Q: The target is bacterial small ribosomal subunit protein uS8: MTSDLIADMLTRLRNAARAGHESTEVRINNTCEKILNILKTEGFIEGFVVYKSESTRMAKVEMRYHLSQPAFSAIERVSKPGRRIYLPWKEIRPTRNNMGLSIFSTPKGVLSEKEAKFQHVGGEFLCRVY

The starting minibinder has 92 residues: QDLLDLSPEARERLFFRFFGGEPDDEALERLLRYAQRGDTARAYRAFLAIAREYFGLRSEAKLRPYEGRLQHMFERFVRDARRLLREQRAAQ

Computed backbone of the complex, before any changes:
Amino acid sequence: MTSDLIADMLTRLRNAARAGHESTEVRINNTCEKILNILKTEGFIEGFVVYKSESTRMAKVEMRYHLSQPAFSAIERVSKPGRRIYLPWKEIRPTRNNMGLSIFSTPKGVLSEKEAKFQHVGGEFLCRVY
Amino acid sequence: QDLLDLSPEARERLFFRFFGGEPDDEALERLLRYAQRGDTARAYRAFLAIAREYFGLRSEAKLRPYEGRLQHMFERFVRDARRLLREQRAAQ
């Protein structure tokens, strides 16, 4: 079942990191692409290229490594279709003493925890990376 | 232009975005001064001094797992500071 593209993408990224692959290909929607942009900006992946295969939007994600270790040690889906998790901005806490990253879907867009807190917006807790 | 010309508002936003707290004005000033001079090594050490305090990474052993992340964050910090300065000037 592919009803959660975010979860599918995160699983493929986790598997690619554990296997040491240079890149991996994932199916994406708009939210996935916004998550990938934040991961790139924060340095958890090198980058990605969007392409279309038939009617399916895809991304080729270039994995990032430092001293032969993946740029992240964990990547977790938090809010799920069967159990959505929302936080007000005042309840957003730093991930791993600000060395990790949490990503939220908010009325002002898909934002990192720091940006959501700075803009005083809460939202759906999509995933976290550390 | 000069990174030291960043407004108090831009400095607050920049600092919060990277360190998650209220600015340490003297530490931020030192960081921006070295970055403006192109002294990347001293700018990075100033960045790390702030990160050690605000992230609780007080020892070399605690810093080492995050070396790549910290270097990337520093490079982003300098880039974002220059972007905010350009935006500040465009609004004048």
């Amino acid at each position: 079942m592919t009803s959660d593209l975010i979860a599918d993408m995160l699983t493929r990224l986790r598997n690619a990191a554990r296997a040491g692959h240079e890149s991996t290909e994932v199916r994406i929607n708009n939210t996935c692409e916004k998550i990938l942009n934040i991961l790139k900006t924060e340095g958890f992946i090198e980058g990605f290229v969007v392409y279309k295969s038939e009617s399916t939007r895809m991304a080729k994600v270039e994995m990032r490594y430092h001293l032969s270790q993946p740029a992240f040690s964990a990547i977790e889906r938090v809010s799920k279709p069967g159990r959505r998790i929302y936080l007000p901005w005042k309840e957003i806490r730093p991930t791993r003493n600000n060395m990790g990253l949490s990503i939220f879907s908010t009325p002002k867009g898909v934002l990192s925890e720091k940006e959501a807190k700075f803009q005083h917006v809460g939202g759906e807790f999509l995933c976290r990376v550390y | 232009q000069d990174l030291l010309d960043l407004s108090p508002e831009a400095r607050e936003r920049l600092f919060f975005r990277f360190f998650g707290g209220e600015p340490d004005d003297e530490a931020l000033e030192r960081l921006l001064r070295y970055a403006q001079r192109g002294d990347t090594a001293r700018a990075y050490r100033a960045f790390l001094a702030i990160a050690r305090e605000y992230f609780g990474l007080r020892s070399e052993a605690k810093l080492r797992p995050y070396e790549g992340r910290l270097q990337h964050m520093f490079e982003r910090f300098v880039r974002d500071a220059r972007r905010l300065l350009r935006e500040q000037r465009a609004a004048q």

Where do they meet?

A: Binder helix 1 lies against the target helix carrying E115 and F118. Binder helices 3 and 5 and the loop residues between them surround the target's M99 loop, and helix 5 also covers target T41 through F44. All structures and binding effects here are computed, not measured.

Q: In binder helix 1, R13 rests on target F118 and F18 grazes target K114. Should R13D/F18Y bind worse than the start?

A: Yes, it is predicted to bind worse, with no reliable pose. The short, acidic aspartate may cover F118 poorly, but the two swaps cannot be judged separately.

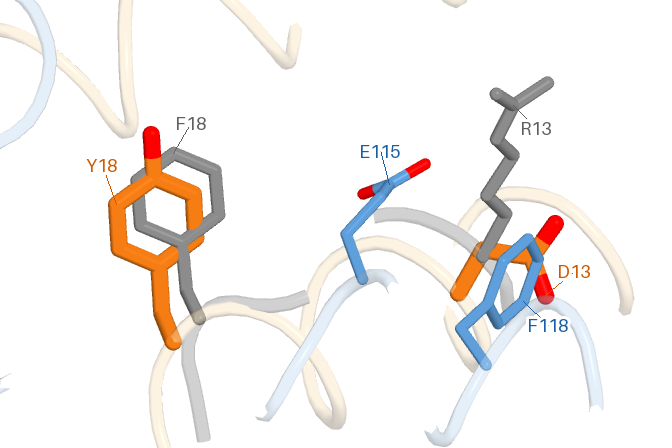
R13D/F18Y near target E115 and F118, with old side chains gray, new ones orange and target residues blue. Dashes in these pictures mark polar contacts in a single prediction; the text counts only contacts that most of the models share.

Q: R17, also in helix 1, forms a salt bridge with target E115. Does R17L help, hurt or make no difference?

A: It helps predicted binding greatly and becomes the running best. Leucine packs against target K114 and E115, suggesting that the carbon stems of these charged residues suit a nonpolar partner.

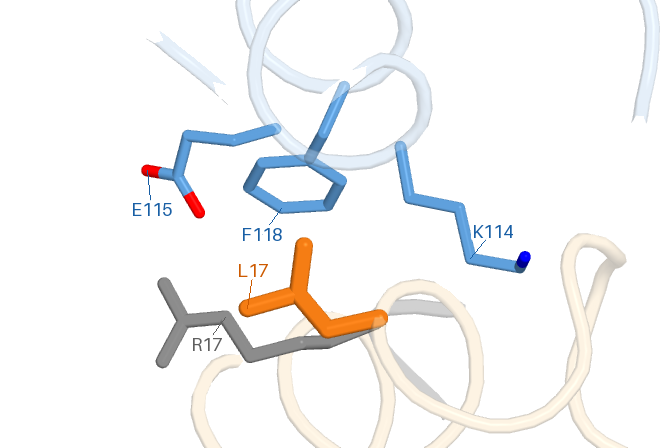
R17L beside target K114, E115 and F118.

Q: R76 in helix 5 touches target T41, hydrogen-bonds to its backbone and forms a salt bridge with target E42. Would you expect R76P to loosen the binder's hold?

A: Yes, the modelled hold loosens sharply, and no dependable pose emerges. Proline lacks a backbone amide hydrogen and probably disrupts the helix.

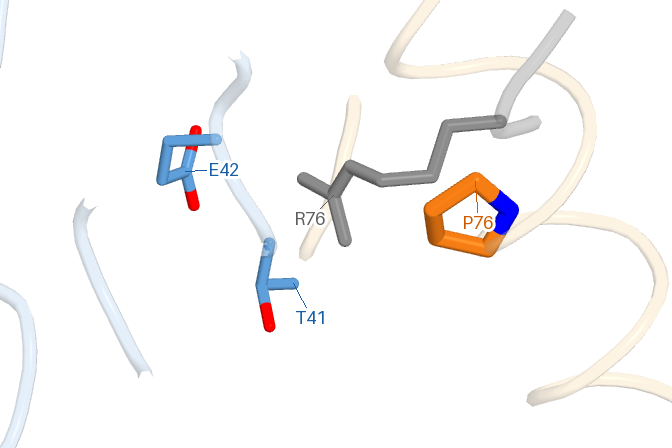
R76P beside target T41 and E42.

Q: L70 in helix 5 sits against target M99. Should the L70I variant bind worse than the running best?

A: Yes, it is expected to bind worse. Isoleucine only brushes M99, and binder M73 loses its packing there while binder R69 gains some. Branching next to the backbone may fit this cluster less well.

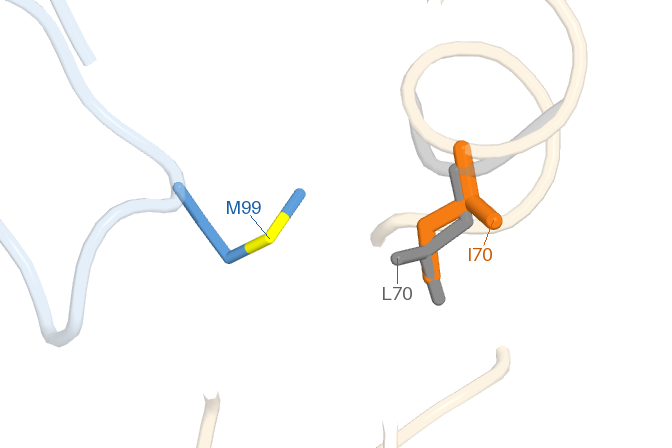
L70I beside target M99.

Q: Back at R76, with its bonds to target T41 and E42, how would you rate R76K?

A: Neutral in the predictions, so arginine stays. Lysine still touches T41 but makes neither the hydrogen bond nor the salt bridge. Those bonds seem dispensable, which supports a backbone explanation for proline's effect.

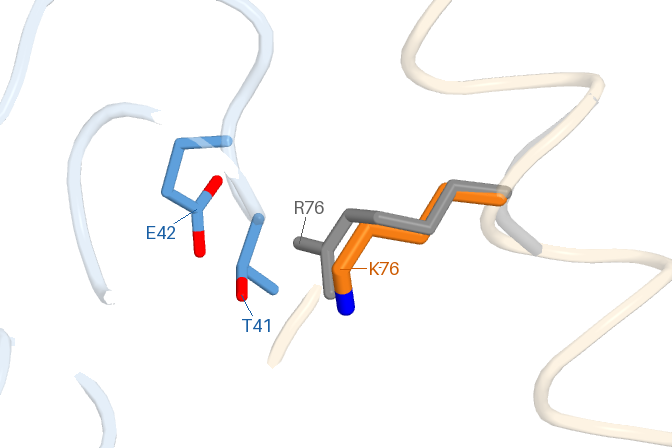
R76K beside target T41 and E42.

Q: H72 in helix 5 hydrogen-bonds to target R64 and the backbone of T41 and G43, and lies against E42, G43 and R64. Would H72F loosen the hold?

A: No, it tightens the predicted hold and is carried forward. Phenylalanine gives up the hydrogen bonds and spreads across target T41, E42, G43 and R64. Coverage by a flat, nonpolar ring apparently matters more here.

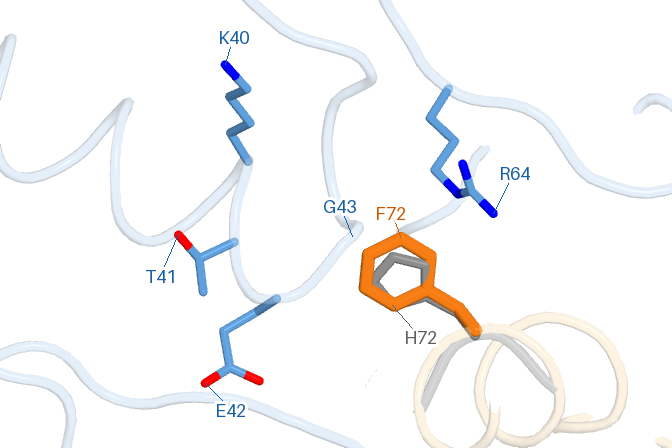
H72F among target K40, T41, E42, G43 and R64.

Q: F18 grazes target K114, and F55 in helix 3 packs against target N98 and M99. Should F18T/F55G bind worse?

A: No, it is predicted to bind better, and both swaps join the running best. T18 still grazes K114, while the G55 backbone hydrogen-bonds to target N97. Binder F19 and Y54 gain backbone bonds to target N98, and binder E12 reaches target F118. Packing is lost between binder L57 and target M99, and between binder R76 and target T41. Removing the ring at 55 may let the target loop approach the binder's backbone, though neither swap can take sole credit.

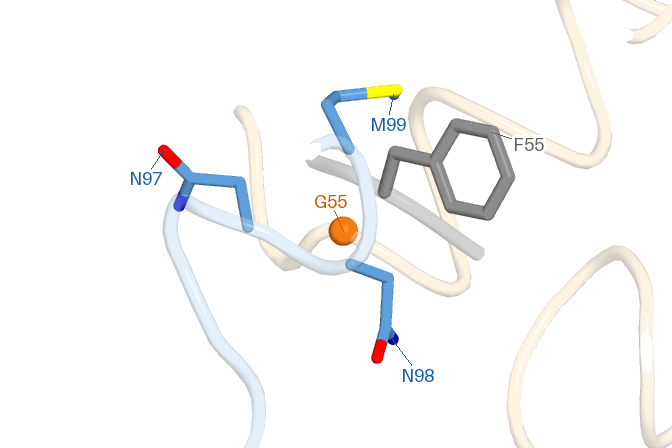
F55G beside target N97, N98 and M99.

Q: M73 in helix 5 leans on target M99. Rate M73F: helps, hurts or neutral?

A: It hurts computed binding badly. The ring merely skims target E42, N98 and M99, and binder G55 and Y66 lose their hydrogen bonds to target N97. A rigid ring probably cannot fit where flexible methionine does.

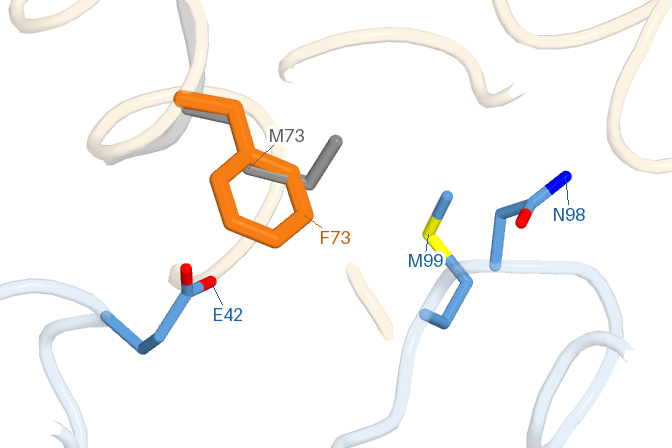
M73F beside target E42, N98 and M99.

Q: Binder loop residue Y66 bonds to target N97 and rests on M99, while binder F72 spans target T41 to G43 and R64. Would Y66F/F72L loosen the hold?

A: Yes, the predicted hold is far looser. F66 packs against target R96 and M99 without the N97 bond, and L72 keeps only R64, although binder R76 regains packing on T41. The missing hydroxyl, the smaller footprint at 72 or both could be responsible.

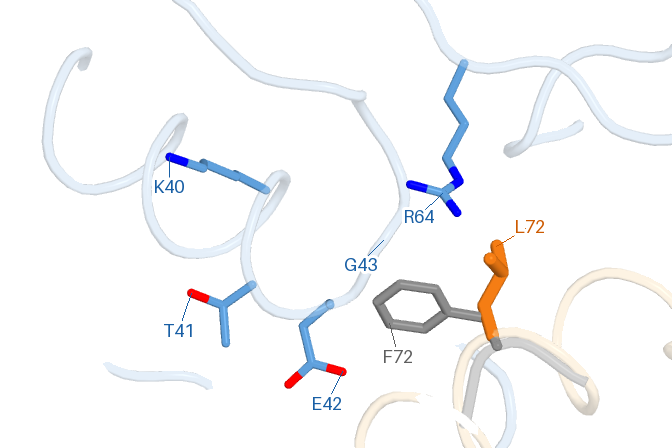
F72L among target K40, T41, E42, G43 and R64.

Q: Suppose only the ring over that T41 to G43 stretch and R64 changes. Should F72V bind worse than the running best?

A: Yes, it is expected to bind worse. Valine hardly reaches target E42, G43 and R64, and binder R76 trades its hydrogen bond to target T41 for packing. Valine seems too short to cover the patch.

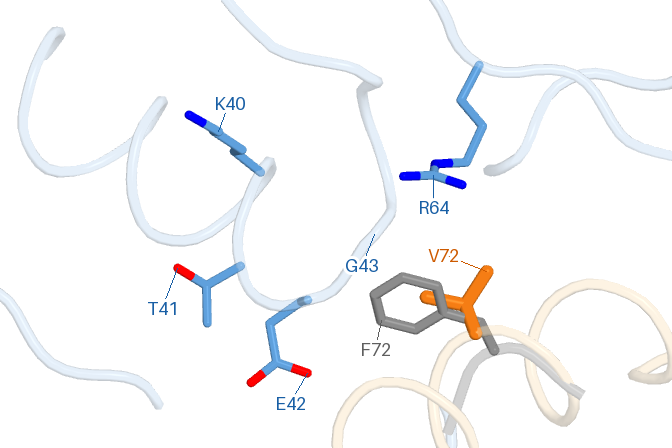
F72V among target K40, T41, E42, G43 and R64.

Q: And how does Y66H rate, replacing the tyrosine that contacts target N97 and M99?

A: It hurts predicted binding severely. Histidine stays on M99, but neither it nor binder G55 bonds to N97. Tyrosine's reach and hydroxyl likely help seat this target loop.

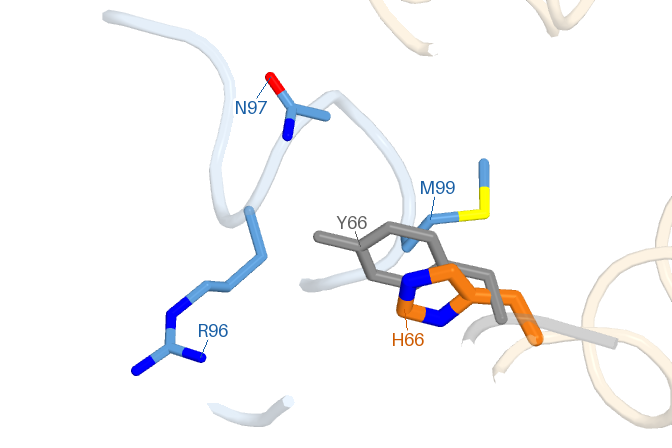
Y66H beside target R96, N97 and M99.

Q: Y54 in helix 3 bonds through its backbone to target N98. Would you expect Y54R to loosen the hold?

A: No, the modelled hold is about the same, and tyrosine stays. Arginine keeps the backbone bond, which probably explains the tolerance. Binder Y66 gains contact with target R96, while binder M73 loses its packing on target M99.

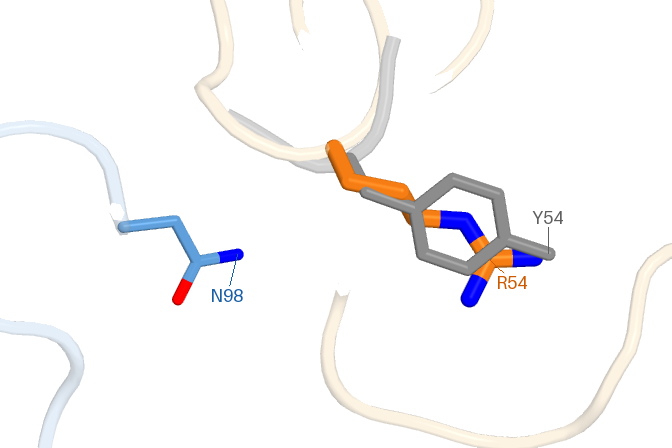
Y54R beside target N98.

Q: Returning to F72, which covers target T41, E42, G43 and R64, should F72E bind worse?

A: Yes, far worse by prediction, with no trustworthy pose. Glutamate removes the ring and would put a negative charge near target E42, both plausible costs.

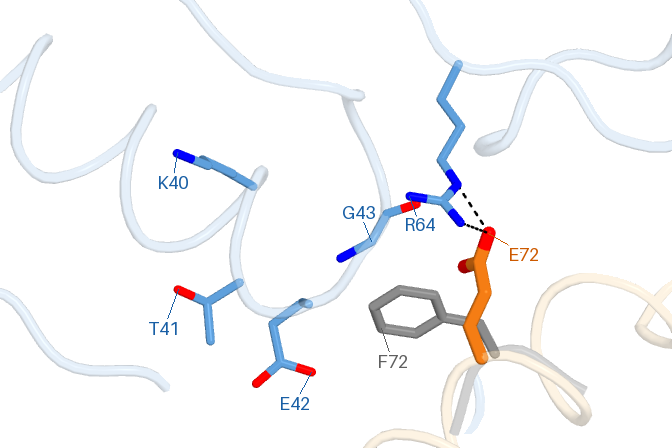
F72E among target K40, T41, E42, G43 and R64.

Q: F16 in helix 1 nestles against target K114, K117 and F118. Is F16Y helpful, harmful or neutral?

A: It is computed to be neutral and is not kept. Tyrosine touches the same residues, so the ring presumably does the work and the hydroxyl adds little.

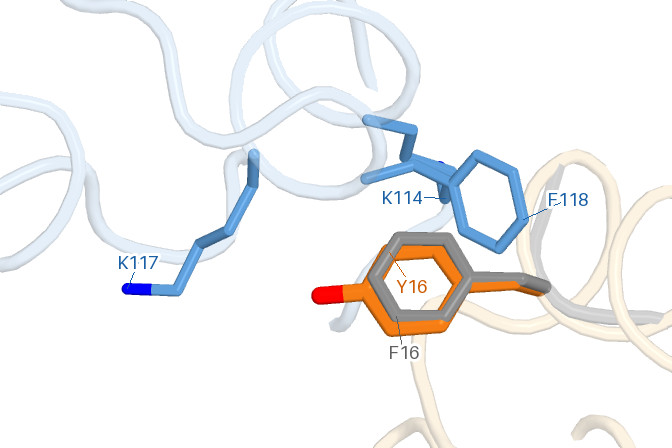
F16Y beside target K114, K117 and F118.

Q: G68 in helix 5 makes only faint contact with the target's H66. Would G68Q loosen the hold?

A: No, the predicted hold is essentially unchanged, so glycine remains. Glutamine does pack against target H66, but this contact may be too peripheral to matter.

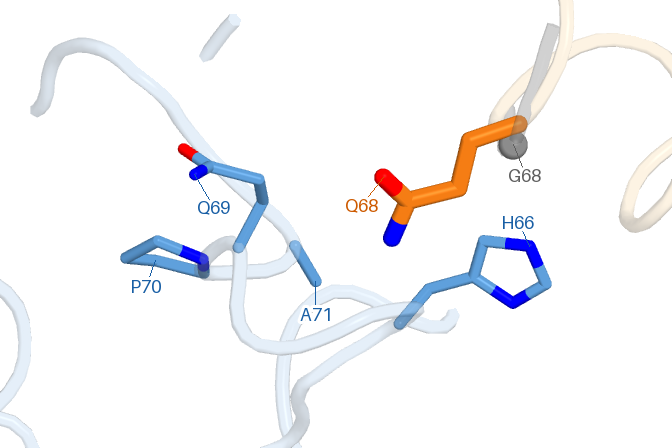
G68Q near target H66, Q69, P70 and A71.

Q: A51 in helix 3 just brushes target M99. Should the A51Q variant bind worse?

A: Yes, it is predicted to bind worse. Glutamine packs against M99, but binder Y54 and G55 lose their backbone bonds to target N98 and N97, and binder E12 leaves target F118. The added bulk may push the target loop away.

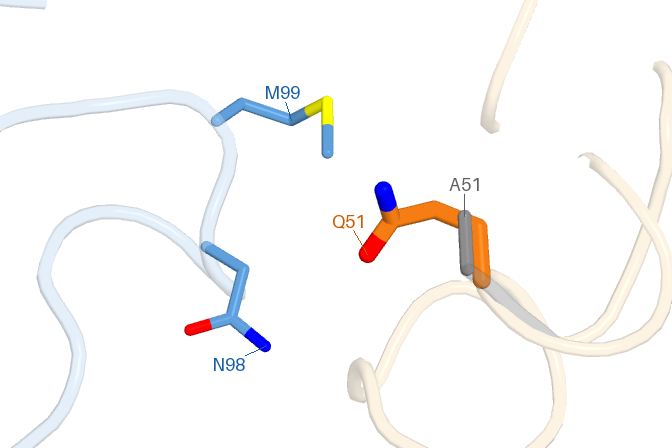
A51Q beside target N98 and M99.

Q: How would you rate F72Q, again replacing the ring on target T41 to G43 and R64?

A: It hurts modelled binding greatly. Glutamine bonds to the backbone of target G43 and packs against G43 and R64. Binder E75 gains a salt bridge to R64, and binder R79 takes over the T41 backbone bond from R76, which now packs there. Binder E12 and G55 lose their contacts with target F118 and N97. The new polar links seem a poor substitute for the ring.

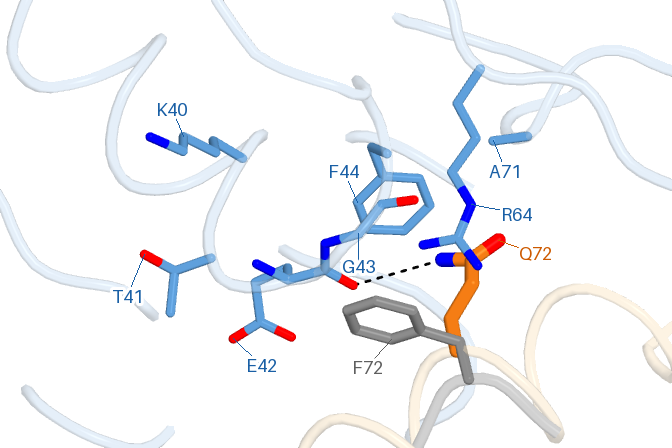
F72Q among target T41, E42, G43, F44 and R64.

Q: F19 in helix 1 makes a backbone hydrogen bond to target N98. Would F19E loosen the hold?

A: Yes, the expected hold is much looser. Glutamate touches target P94 instead. Binder L57 gains packing on target M99, but binder F16 loses target K117, and binder L17 loses target K114 and E115. The F19 ring may help position helix 1, even though its bond to the target uses the backbone.

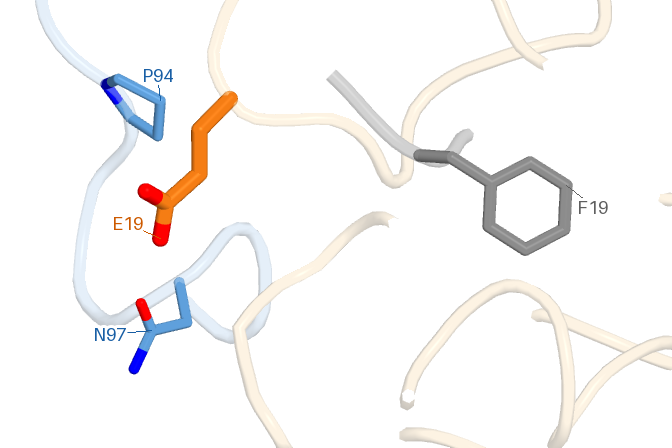
F19E near target P94 and N97, with the old binder laid onto the new pose.

Q: Binder Q36 in helix 2 and R45 in helix 3 have no lasting contact with the target. Should Q36N/R45E bind worse than the running best?

A: Yes, it is predicted to bind far worse. Neither new residue contacts the target steadily, yet binder G55 and Y66 lose their bonds to target N97. Direct contacts do not explain this; one or both swaps may disturb the binder's fold or charge balance.

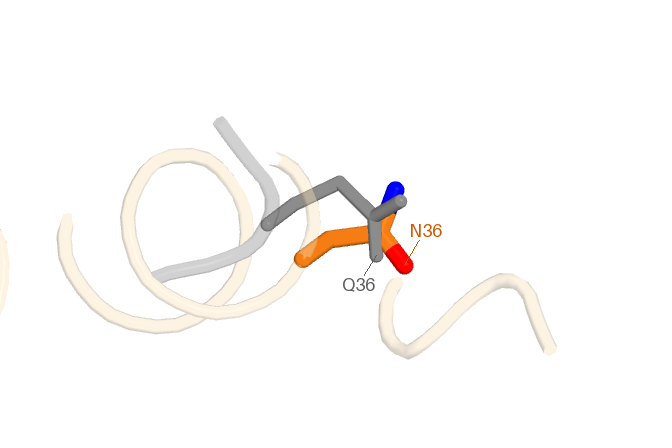
Q36N, with no target residue close enough to be drawn.

Q: Which design comes out best overall?

A: The variant carrying R17L/F18T/F55G/H72F, which has a confidently modelled interface and is predicted to bind far better than the start: QDLLDLSPEARERLFFLTFGGEPDDEALERLLRYAQRGDTARAYRAFLAIAREYGGLRSEAKLRPYEGRLQFMFERFVRDARRLLREQRAAQ

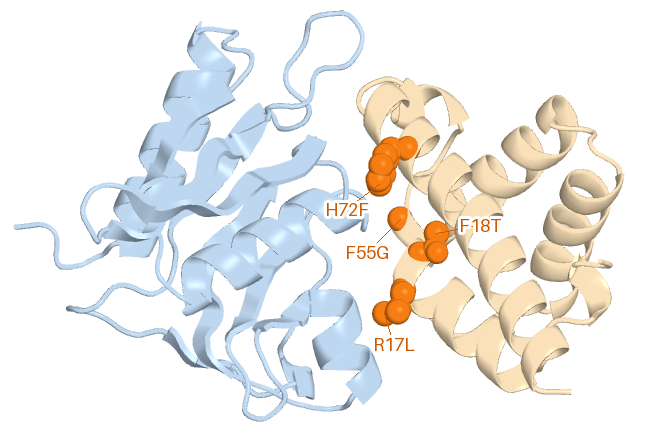
The whole final complex, with the target pale blue, the binder pale orange and side chains that differ from the start as orange spheres.

Q: What does this target want from a binder?

A: Against the target helix from K114 to F118, the predictions favor leucine over arginine at binder position 17, next to a ring at 16, either phenylalanine or tyrosine. Binder E12 and R13 also rest on F118, and R13 pairs with target E115.

At the target's N97 to M99 loop, they favor a close fit. Binder Y66, R69, L70 and M73 enclose M99, Y66 bonds to N97, and the backbones of binder F19, Y54 and G55 bond to the loop's asparagines. Small residues at 51 and 55 appear to leave room for this, though the evidence for G55 comes paired with T18.

Over target T41 to G43 and R64, they favor phenylalanine at 72 on an intact helix, with binder R69 pairing with target E42 and either arginine or lysine at 76.

They disfavor proline at 76, short or polar side chains at 72, histidine at 66, isoleucine at 70, extra bulk at 51 or 73, and glutamate at 19. Changes away from the interface also call for care, given the large predicted cost of Q36N/R45E.